Q: The target is the Toprim domain of the recombination protein RecR from Mycolicibacterium smegmatis: SLVCVVEEPKDVQAVERTREFRGRYHVLGGALDPLSGIGPEQLRIRELLNRIGERVEGVDVAEVIIATDPNTEGEATATYLVRMLRDIPGLTVTRIASGLP

The starting design is an antibody Fv: VH: QVQLQQSGPRLVRPSQTLSLTCAISGDSVSSEYVFWSWIRQSPSRGLEWLGRTYAGYKWLNDYAVSVKSRITVNPDTSRNQFTLQLNSVTPEDTALYYCARSQGTSLSFWFDYFDYWGQGTLVTVSS VL: QSALTQPASVSGSPGQSITISCTGTSSDMVSLEFVNWYQQHPDKAPKVLLYEATKRPSGVSSRFSGSKSGNTASLTISGLQAEDQADYHCSSQDIDGKFVFGGGTKLTVL

The two are predicted to dock like this:
């Protein structure tokens, strides 16, 4: 199955306007910004990993699409997630931008 | 060249506060994307990161879960140093304490390594 | 137990190559791409040898190299010398960005 990762709930609509997507969304609750005091602990990254690891009966999460914003904070978040996830066997991790009207 | 010079008492009684200071030369405690940590080492537990302070939109901290309720790491910009305070110590807090620097960028903040270390301060917690 | 497991000791003779392992064992998904390696001589502070599993800071000998495979990162020291006798520590960050160290490995040069 497919999980698309976004920063905020409103970003779900933006992603759906720009692509046809059949999967679940994971909302992080923000983006990494160390100088603003927003690190990995303040985001729903642990919940994302639990979702990937526990996964559904007989159907694993096979792909994670990282759709954080195309700015410094969104790219930092994407970089962090790619590096945390890309060693997971059987998982494809893809980076796209979201919400670009 | 960055240098970290530690100072503070080497003997602390149980239940008291352990306080150490790390003086910085060759860099500023306020440097952007530079992080100032305390790390301790004991024969039984090895190296253990305790926490850090760094300059963001305000002074910010990250602390290890194991000591979060007892630790404070503060900058002192006028003296270009930072301090460790560890409250309510027990003999299990006996260790060699190091201060250390790490640095990153807006994209690599969590990829840090500790590039400069203080000389170490052995602190004994005993009656 | 530490989320990063290292052998307690390893030994080798001058001129040989040795490898020290660092294995992630925690459900907190300690990332091996962020593994750093430190060398520590007796009575001295640790000194970084490698960061991001394989990268060397300026001034570190190319005799020190790193690799990773699966949930294990490795430090390899080639052309072993007497001065390499030291403790070696791996470290990484947990899912919350907190630093974690392995238990350390004592290298004895015979």
């Amino acid at each position: 199955s497919l999980v698309c990762v976004v920063e905020e709930p409103k970003d779900v609509q933006a992603v759906e306007r720009t692509r046809e997507f059949r999967g679940r969304y994971h909302v992080l609750g923000g983006a990494l910004d160390p100088l603003s005091g927003i690190g990995p602990e303040q985001l729903r990254i642990r919940e994302l990993l639990n979702r990937i690891g526990e996964r559904v009966e007989g159907v694993d999460v096979a792909e994670v699409i990282i759709a954080t914003d195309p700015n410094t904070e969104g790219e930092a978040t994407a970089t962090y997630l790619v590096r945390m996830l890309r060693d997971i066997p059987g998982l494809t991790v893809t980076r796209i931008a979201s919400g670009l009207p | 060249q960055v240098q970290l010079q530690q100072s503070g008492p080497r003997l602390v009684r149980p239940s008291q506060t352990l306080s150490l200071t790390c003086a910085i030369s060759g860099d500023s405690v306020s440097s952007e994307y530079v992080f100032w940590s305390w790390i301790r080492q004991s024969p039984s537990r090895g190296l253990e990161w305790l926490g850090r302070t760094y300059a963001g939109y305000k002074w910010l901290n990250d602390y290890a879960v194991s000591v979060k309720s007892r630790i404070t790491v503060n900058p002192d910009t006028s003296r270009n140093q930072f301090t460790l305070q560890l409250n309510s110590v027990t003999p299990e807090d006996t260790a060699l304490y190091y201060c250390a620097r790490s640095q990153g960028t807006s994209l690599s903040f969590w990829f840090d390594y500790f590039d400069y270390w203080g000389q170490g301060t052995l602190v004994t917690v005993s009656s | 137990q530490s989320a990063l497991t290292q052998p307690a000791s390893v030994s080798g003779s001058p001129g040989q190559s040795i490898t020290i392992s660092c294995t992630g064992t925690s459900s907190d998904m300690v990332s091996l791409e962020f593994v750093n390696w430190y060398q520590q001589h007796p009575d001295k502070a640790p000194k970084v040898l490698l960061y991001e599993a394989t990268k060397r800071p300026s001034g570190v000998s190319s005799r020190f190299s790193g690799s990773k495979s699966g949930n294990t990162a490795s430090l390899t020291i080639s052309g072993l010398q007497a001065e390499d006798q030291a403790d070696y520590h791996c470290s990484s960050q947990d899912i919350d960005g907190k630093f974690v160290f392995g238990g350390g490995t004592k290298l004895t040069v015979l």

How does it sit on the target?

A: Its heavy chain (HC) surrounds the target's P34 to G37 stretch, with HC W110 reaching L32, P40 and Y80. The light chain (LC) sets LC I95 against the target's I45, R46, L49 and M84, and forms salt bridges with E41, R46, R86 and D87.

All structures and outcomes here are computed predictions about the interface, not measurements. Numbering runs sequentially along each chain, and residues without an HC or LC label belong to the target.

Q: What does the first round, HC Y57K/L60Y, do?

A: HC Y57 touches S36 and shares a backbone hydrogen bond with L35, while HC L60 lies against L35 and G37. The pair is predicted to be helpful, and this variant becomes the parent sequence. HC K57 keeps the backbone bond and adds a hydrogen bond to S36, whose backbone also bonds with HC Y60. This stretch probably rewards polar partners, though neither mutation is tested alone.

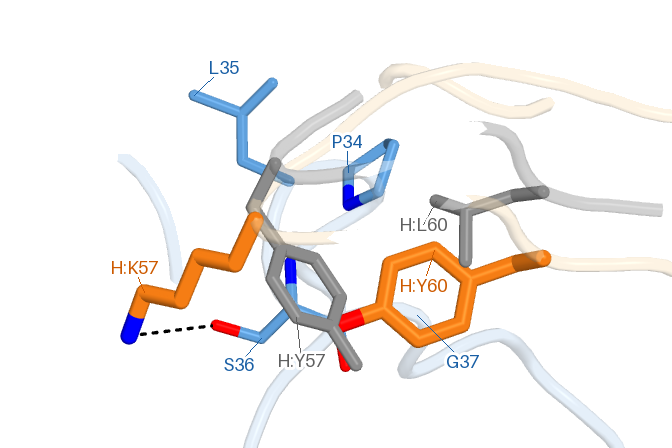
HC Y57K/L60Y beside P34, L35, S36 and G37, with old side chains gray, new ones orange and target residues blue. Only one of the repeated predictions is pictured each time, with dashes for its possible hydrogen bonds; only those that persist from model to model count as bonds in the text.

Q: What about HC S108I/F109P/F111I with LC M29L?

A: HC S108 grazes T79, HC F109 contacts L32, P34, T72 and A76, HC F111 meets Y80 and R83, and LC M29 brushes M84. By the model, the variant is slightly more likely to bind, so all four carry forward. HC I108 and HC I111 keep their predecessors' partners, HC P109 retains P34 and A76, and LC L29 has no lasting contact. The contacts don't explain the gain, although proline may stiffen the loop.

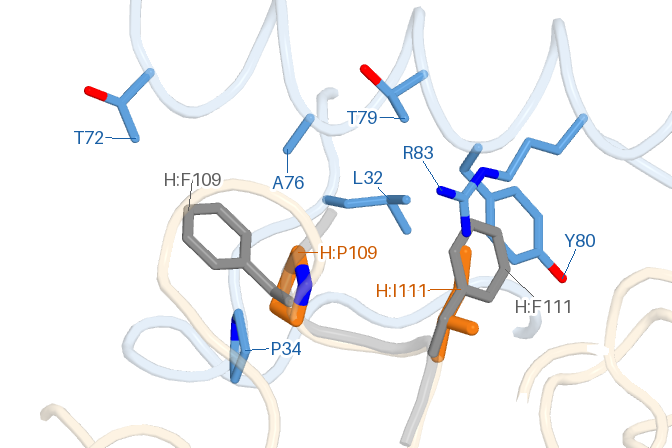
HC F109P/F111I near P34, A76, Y80 and R83.

Q: And HC K57M with LC I95T?

A: HC K57 bonds to the L35 backbone, and LC I95 rests on I45, R46 and L49. These mutations are predicted to be harmless but no help, so the parent sequence stays. HC M57 keeps the bond, as expected for one between backbones. LC T95 holds only L49, a loss perhaps offset as LC V30 reaches L49 and HC I108 settles on T79.

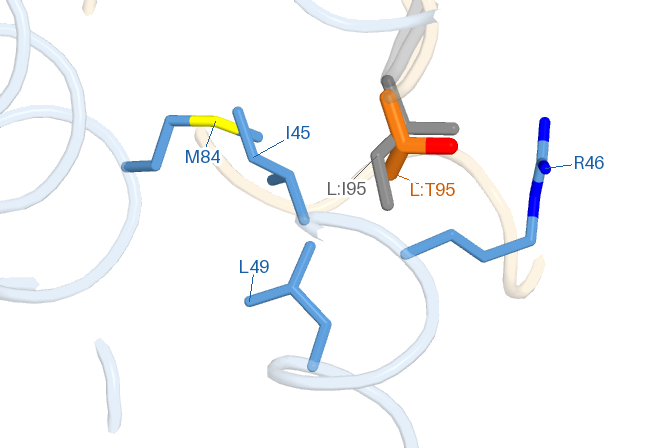
LC I95T among I45, R46, L49 and M84.

Q: How does LC E33V fare alone?

A: LC E33 forms a salt bridge with R86 but lies near the negative D87. The mutation makes binding more likely, by the model, and joins the parent sequence. LC V33 contacts M84, LC L29 reaches I52 and I88, and LC V30 meets L49. Seating this loop on hydrophobic surface seems to outweigh losing both that bridge and the one from LC D28 to R46.

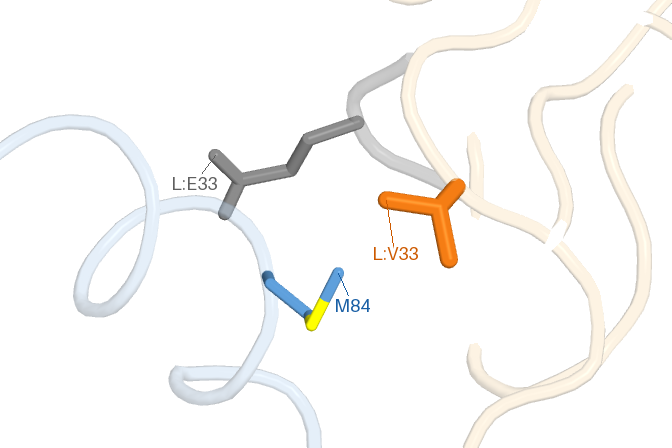
LC E33V beside M84, with the old binder laid onto the new pose.

Q: What happens with HC G56M/P109M/W110Y and LC L29K?

A: HC G56 skims P34 and L35, HC P109 touches P34, and LC L29 meets I52 and I88. HC W110 spans L32, P34, I38, G39, P40 and Y80, and hydrogen-bonds to the I38 backbone. The set is predicted to be very harmful and is dropped. The binder cannot be placed reliably, so its new contacts are unknown. A lysine facing hydrophobic residues is one possible cause.

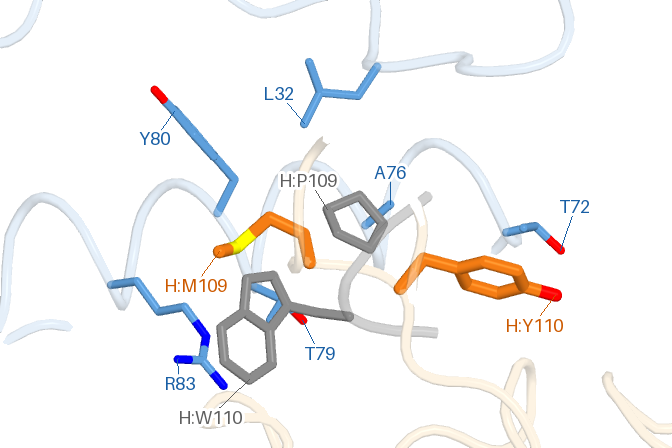
HC P109M/W110Y near L32, A76, T79 and Y80, with the old binder laid onto the new pose.

Q: And HC S106I/P109F with LC L29F/I95V?

A: HC S106 has no regular partner, HC P109 touches P34, LC L29 meets I52 and I88, and LC I95 covers I45, R46 and L49. This variant is less likely to bind, by the model, and is set aside. HC I106 stays free, HC F109 keeps P34, LC F29 trades I52 for L49, and LC V95 adds M84. The cost may lie elsewhere, since HC Y33 leaves L35 while HC F35 and HC Y54 leave P34.

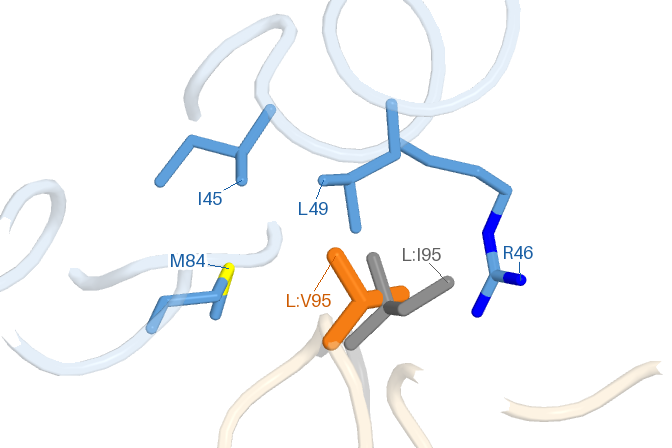
LC I95V with I45, R46, L49 and M84.

Q: What does HC Y54Q do?

A: HC Y54 lies against P34 and G37. Replacing it makes the design far less likely to bind, by the model, so tyrosine stays. No dependable arrangement of the complex emerges. Aromatic rings stack well on proline, and flexible glutamine probably cannot supply that flat surface.

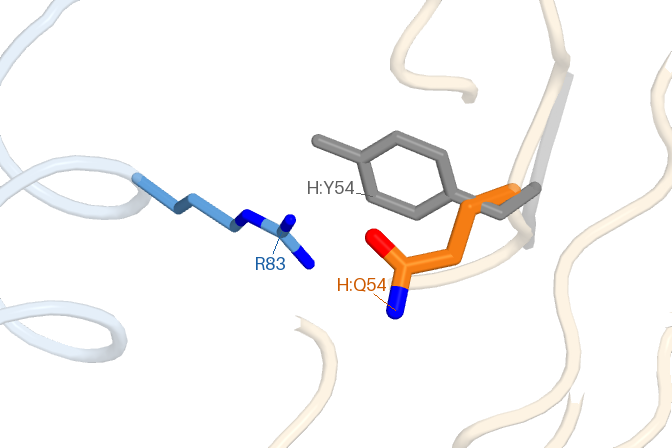
HC Y54Q and the target's R83, with the old binder laid onto the new pose.

Q: How about HC Y33N/S106I/P109F with LC V33D?

A: HC Y33 touches P34 and L35, HC S106 is free, HC P109 meets P34, and LC V33 meets M84. The combination is predicted to be neutral, leaving the parent sequence unchanged. The binder shifts, and HC N33 loses contact, but HC I106 takes over P34 and L35 while HC F109 covers P34, G39 and P40. LC D33 bridges to R83 and R86, though it sits near D87. Gains and losses plausibly cancel.

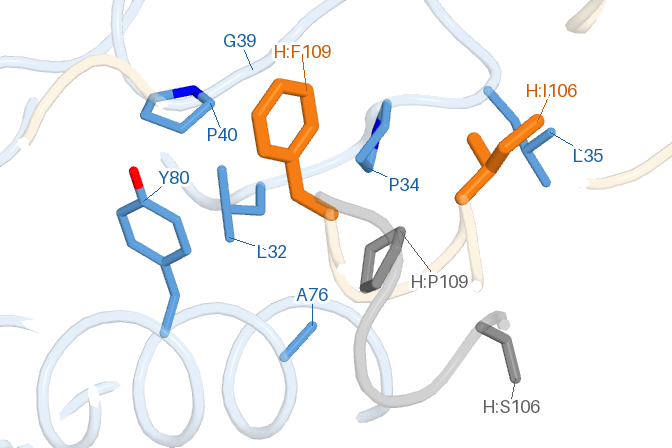
HC S106I/P109F around P34, L35, G39 and P40.

Q: What comes of HC W110L with LC K55D?

A: HC W110 has its broad footing from L32 to P40 and on Y80, and LC K55 sits near the similarly charged R83. By the model, binding is about as likely as before, and neither is kept. HC L110 holds only L32 and P34, and LC D55 has no consistent partner. Relief of the repulsion with R83 may compensate for the smaller side chain.

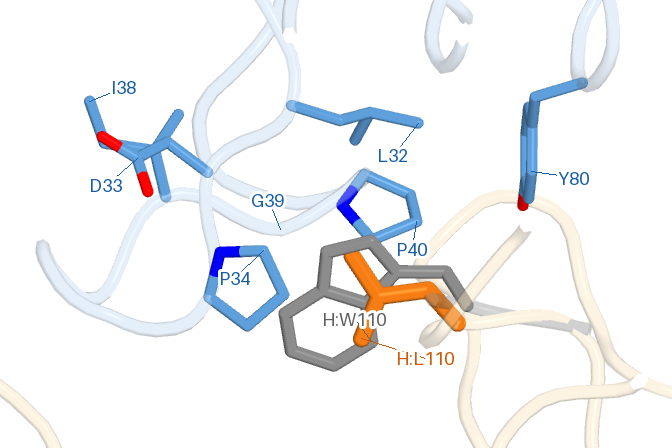
HC W110L beside L32, P34, I38, P40 and Y80.

Q: And HC E32Q/D112P with LC V35A/I95V?

A: HC E32 touches L35, LC I95 covers I45, R46 and L49, and the other two make no persistent contact. The round is predicted to be harmful and is not carried forward. HC Q32 keeps L35, LC V95 loses I45, and HC W110 loses its bond to I38. HC P112 and LC A35 remain off the target but might alter the shapes of their loops.

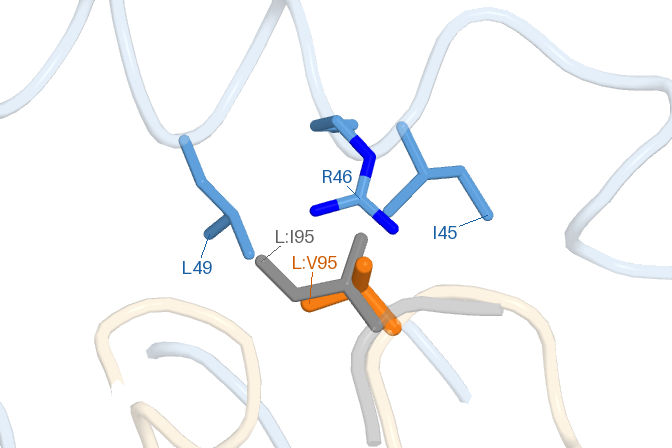
LC I95V next to I45, R46 and L49.

Q: What about HC Y33N/A55L/I108D with LC L29M?

A: HC Y33 contacts P34 and L35, HC A55 grazes L35, HC I108 rests on T79, and LC L29 meets I52 and I88. Binding becomes far less likely, by the model, and the parent sequence stands. HC D108 gains a salt bridge with R83 and LC M29 touches L49 and I88, but HC N33 and HC L55 engage nothing. With HC E32 and HC F35 also letting go, a looser hold on P34 and L35 is a likely cause.

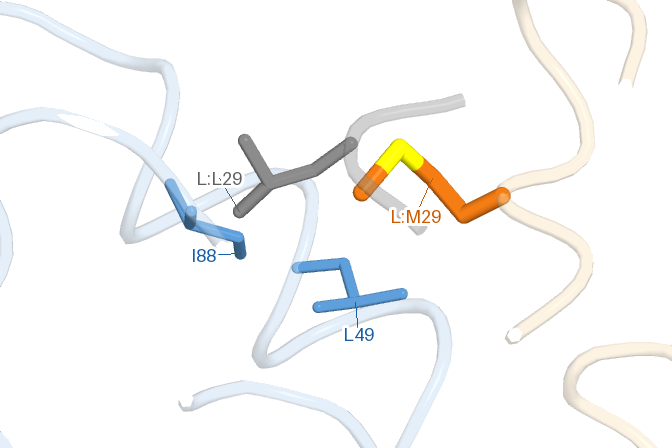
LC L29M near L49 and I88, with the old binder laid onto the new pose.

Q: How does HC F35V/W110I with LC V30N/D96Y turn out?

A: HC F35 touches P34, which HC W110 covers along with its neighbours and Y80. LC V30 meets L49 and I88, and LC D96 bridges to R46 while lying against E41. Together the mutations are predicted to be severely harmful, and none is retained. The placement is too uncertain to read contacts from, but trimming hydrophobic side chains on both chains may remove too much support.

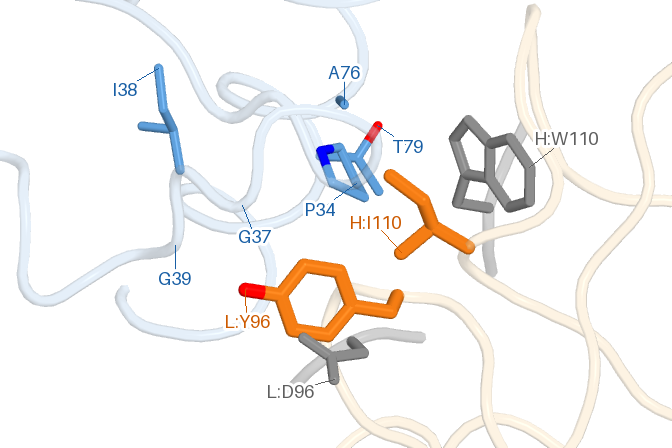
HC W110I and LC D96Y with P34, G37, I38, G39, A76 and T79, the old binder laid onto the new pose.

Q: And HC W110Y with LC D96H?

A: The tryptophan supplies its wide contact and the I38 hydrogen bond, and the aspartate its R46 bridge beside E41. This pair is predicted to be harmless, without displacing the parent sequence. HC Y110 loses I38 but keeps the other partners, so another aromatic ring seems adequate. LC H96 touches E41 without a negative charge, and LC D28 takes up the bridge to R46.

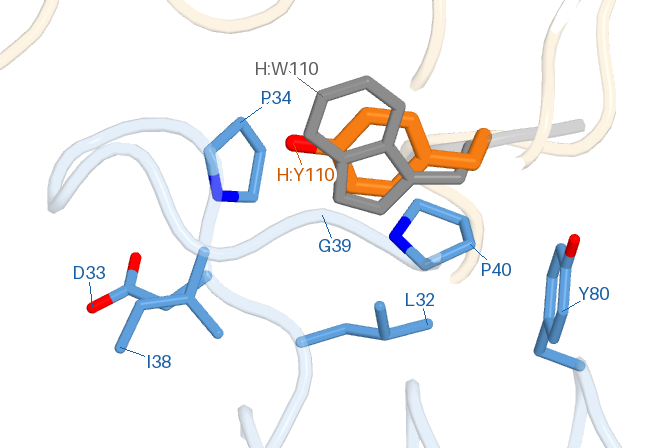
HC W110Y among L32, P34, I38, G39, P40 and Y80.

Q: What does HC I108Y with LC I95S do?

A: HC I108 rests on T79, and LC I95 on I45, R46 and L49. By the model, the result is less likely to bind, and it is discarded. HC Y108 adds R83, but LC S95 keeps only R46, and HC W110 loses its I38 bond. Serine may be too small and polar for that helix face, although the tyrosine could share the blame.

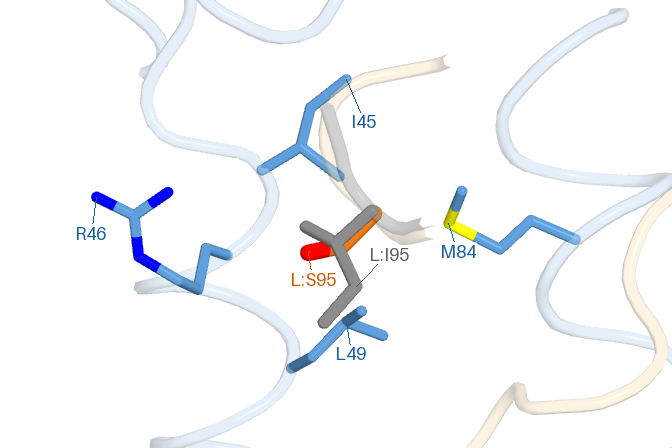
LC I95S facing I45, R46, L49 and M84.

Q: What about HC W110M by itself?

A: HC W110 contacts L32, P34, I38, G39, P40 and Y80. The mutation is predicted to be harmful, so tryptophan remains. HC M110 reaches only P34 and G39, and LC L29 and LC V30 lose hydrophobic contacts too. A slim side chain probably cannot cover this surface, and here no second mutation can compensate.

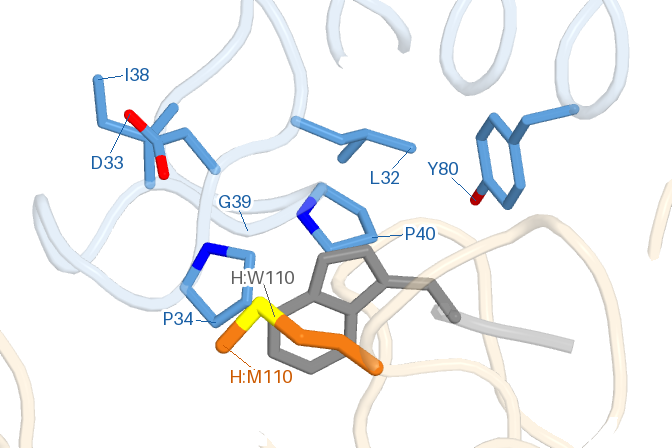
HC W110M with L32, P34, I38, G39, P40 and Y80.

Q: Which design ranks best overall?

A: The parent sequence from round four, carrying HC Y57K/L60Y/S108I/F109P/F111I and LC M29L/E33V. By the model, it is far more likely to bind than the start, and its interface is predicted with confidence.

Its sequence is: VH: QVQLQQSGPRLVRPSQTLSLTCAISGDSVSSEYVFWSWIRQSPSRGLEWLGRTYAGKKWYNDYAVSVKSRITVNPDTSRNQFTLQLNSVTPEDTALYYCARSQGTSLIPWIDYFDYWGQGTLVTVSS VL: QSALTQPASVSGSPGQSITISCTGTSSDLVSLVFVNWYQQHPDKAPKVLLYEATKRPSGVSSRFSGSKSGNTASLTISGLQAEDQADYHCSSQDIDGKFVFGGGTKLTVL

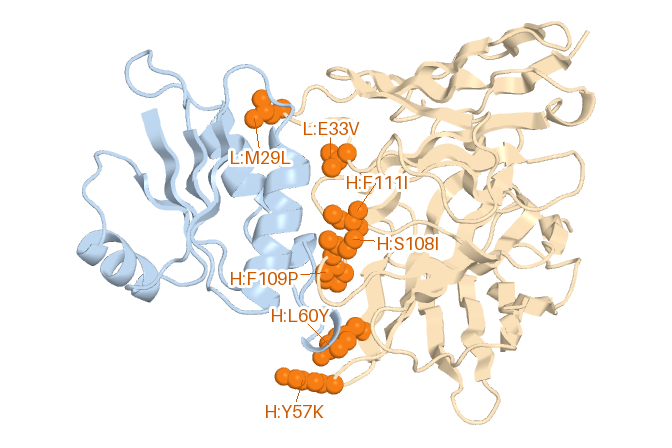
The whole final complex, with the target pale blue, the binder pale orange and side chains that differ from the start as orange spheres.

Q: So what does this target want from a binder?

A: The predictions favor aromatic side chains around P34, most clearly HC Y54 and HC W110, where single replacements do harm. Tyrosine or leucine at HC 110 is tolerated alongside certain other mutations, without gain. S36 suits hydrogen-bonding partners, supplied jointly by HC K57 and HC Y60.

On the other side, the predictions favor valine over glutamate at LC 33, against M84, with hydrophobic LC L29 and LC V30 covering L49, I52 and I88. Isoleucine looks the safest choice at LC 95 for I45, R46 and L49, though no round isolates it and threonine is tolerated in one pairing.

They argue against uncovering P34 and L35 without a substitute contact, shrinking several hydrophobic side chains at once, or counting on a new salt bridge to repay lost packing.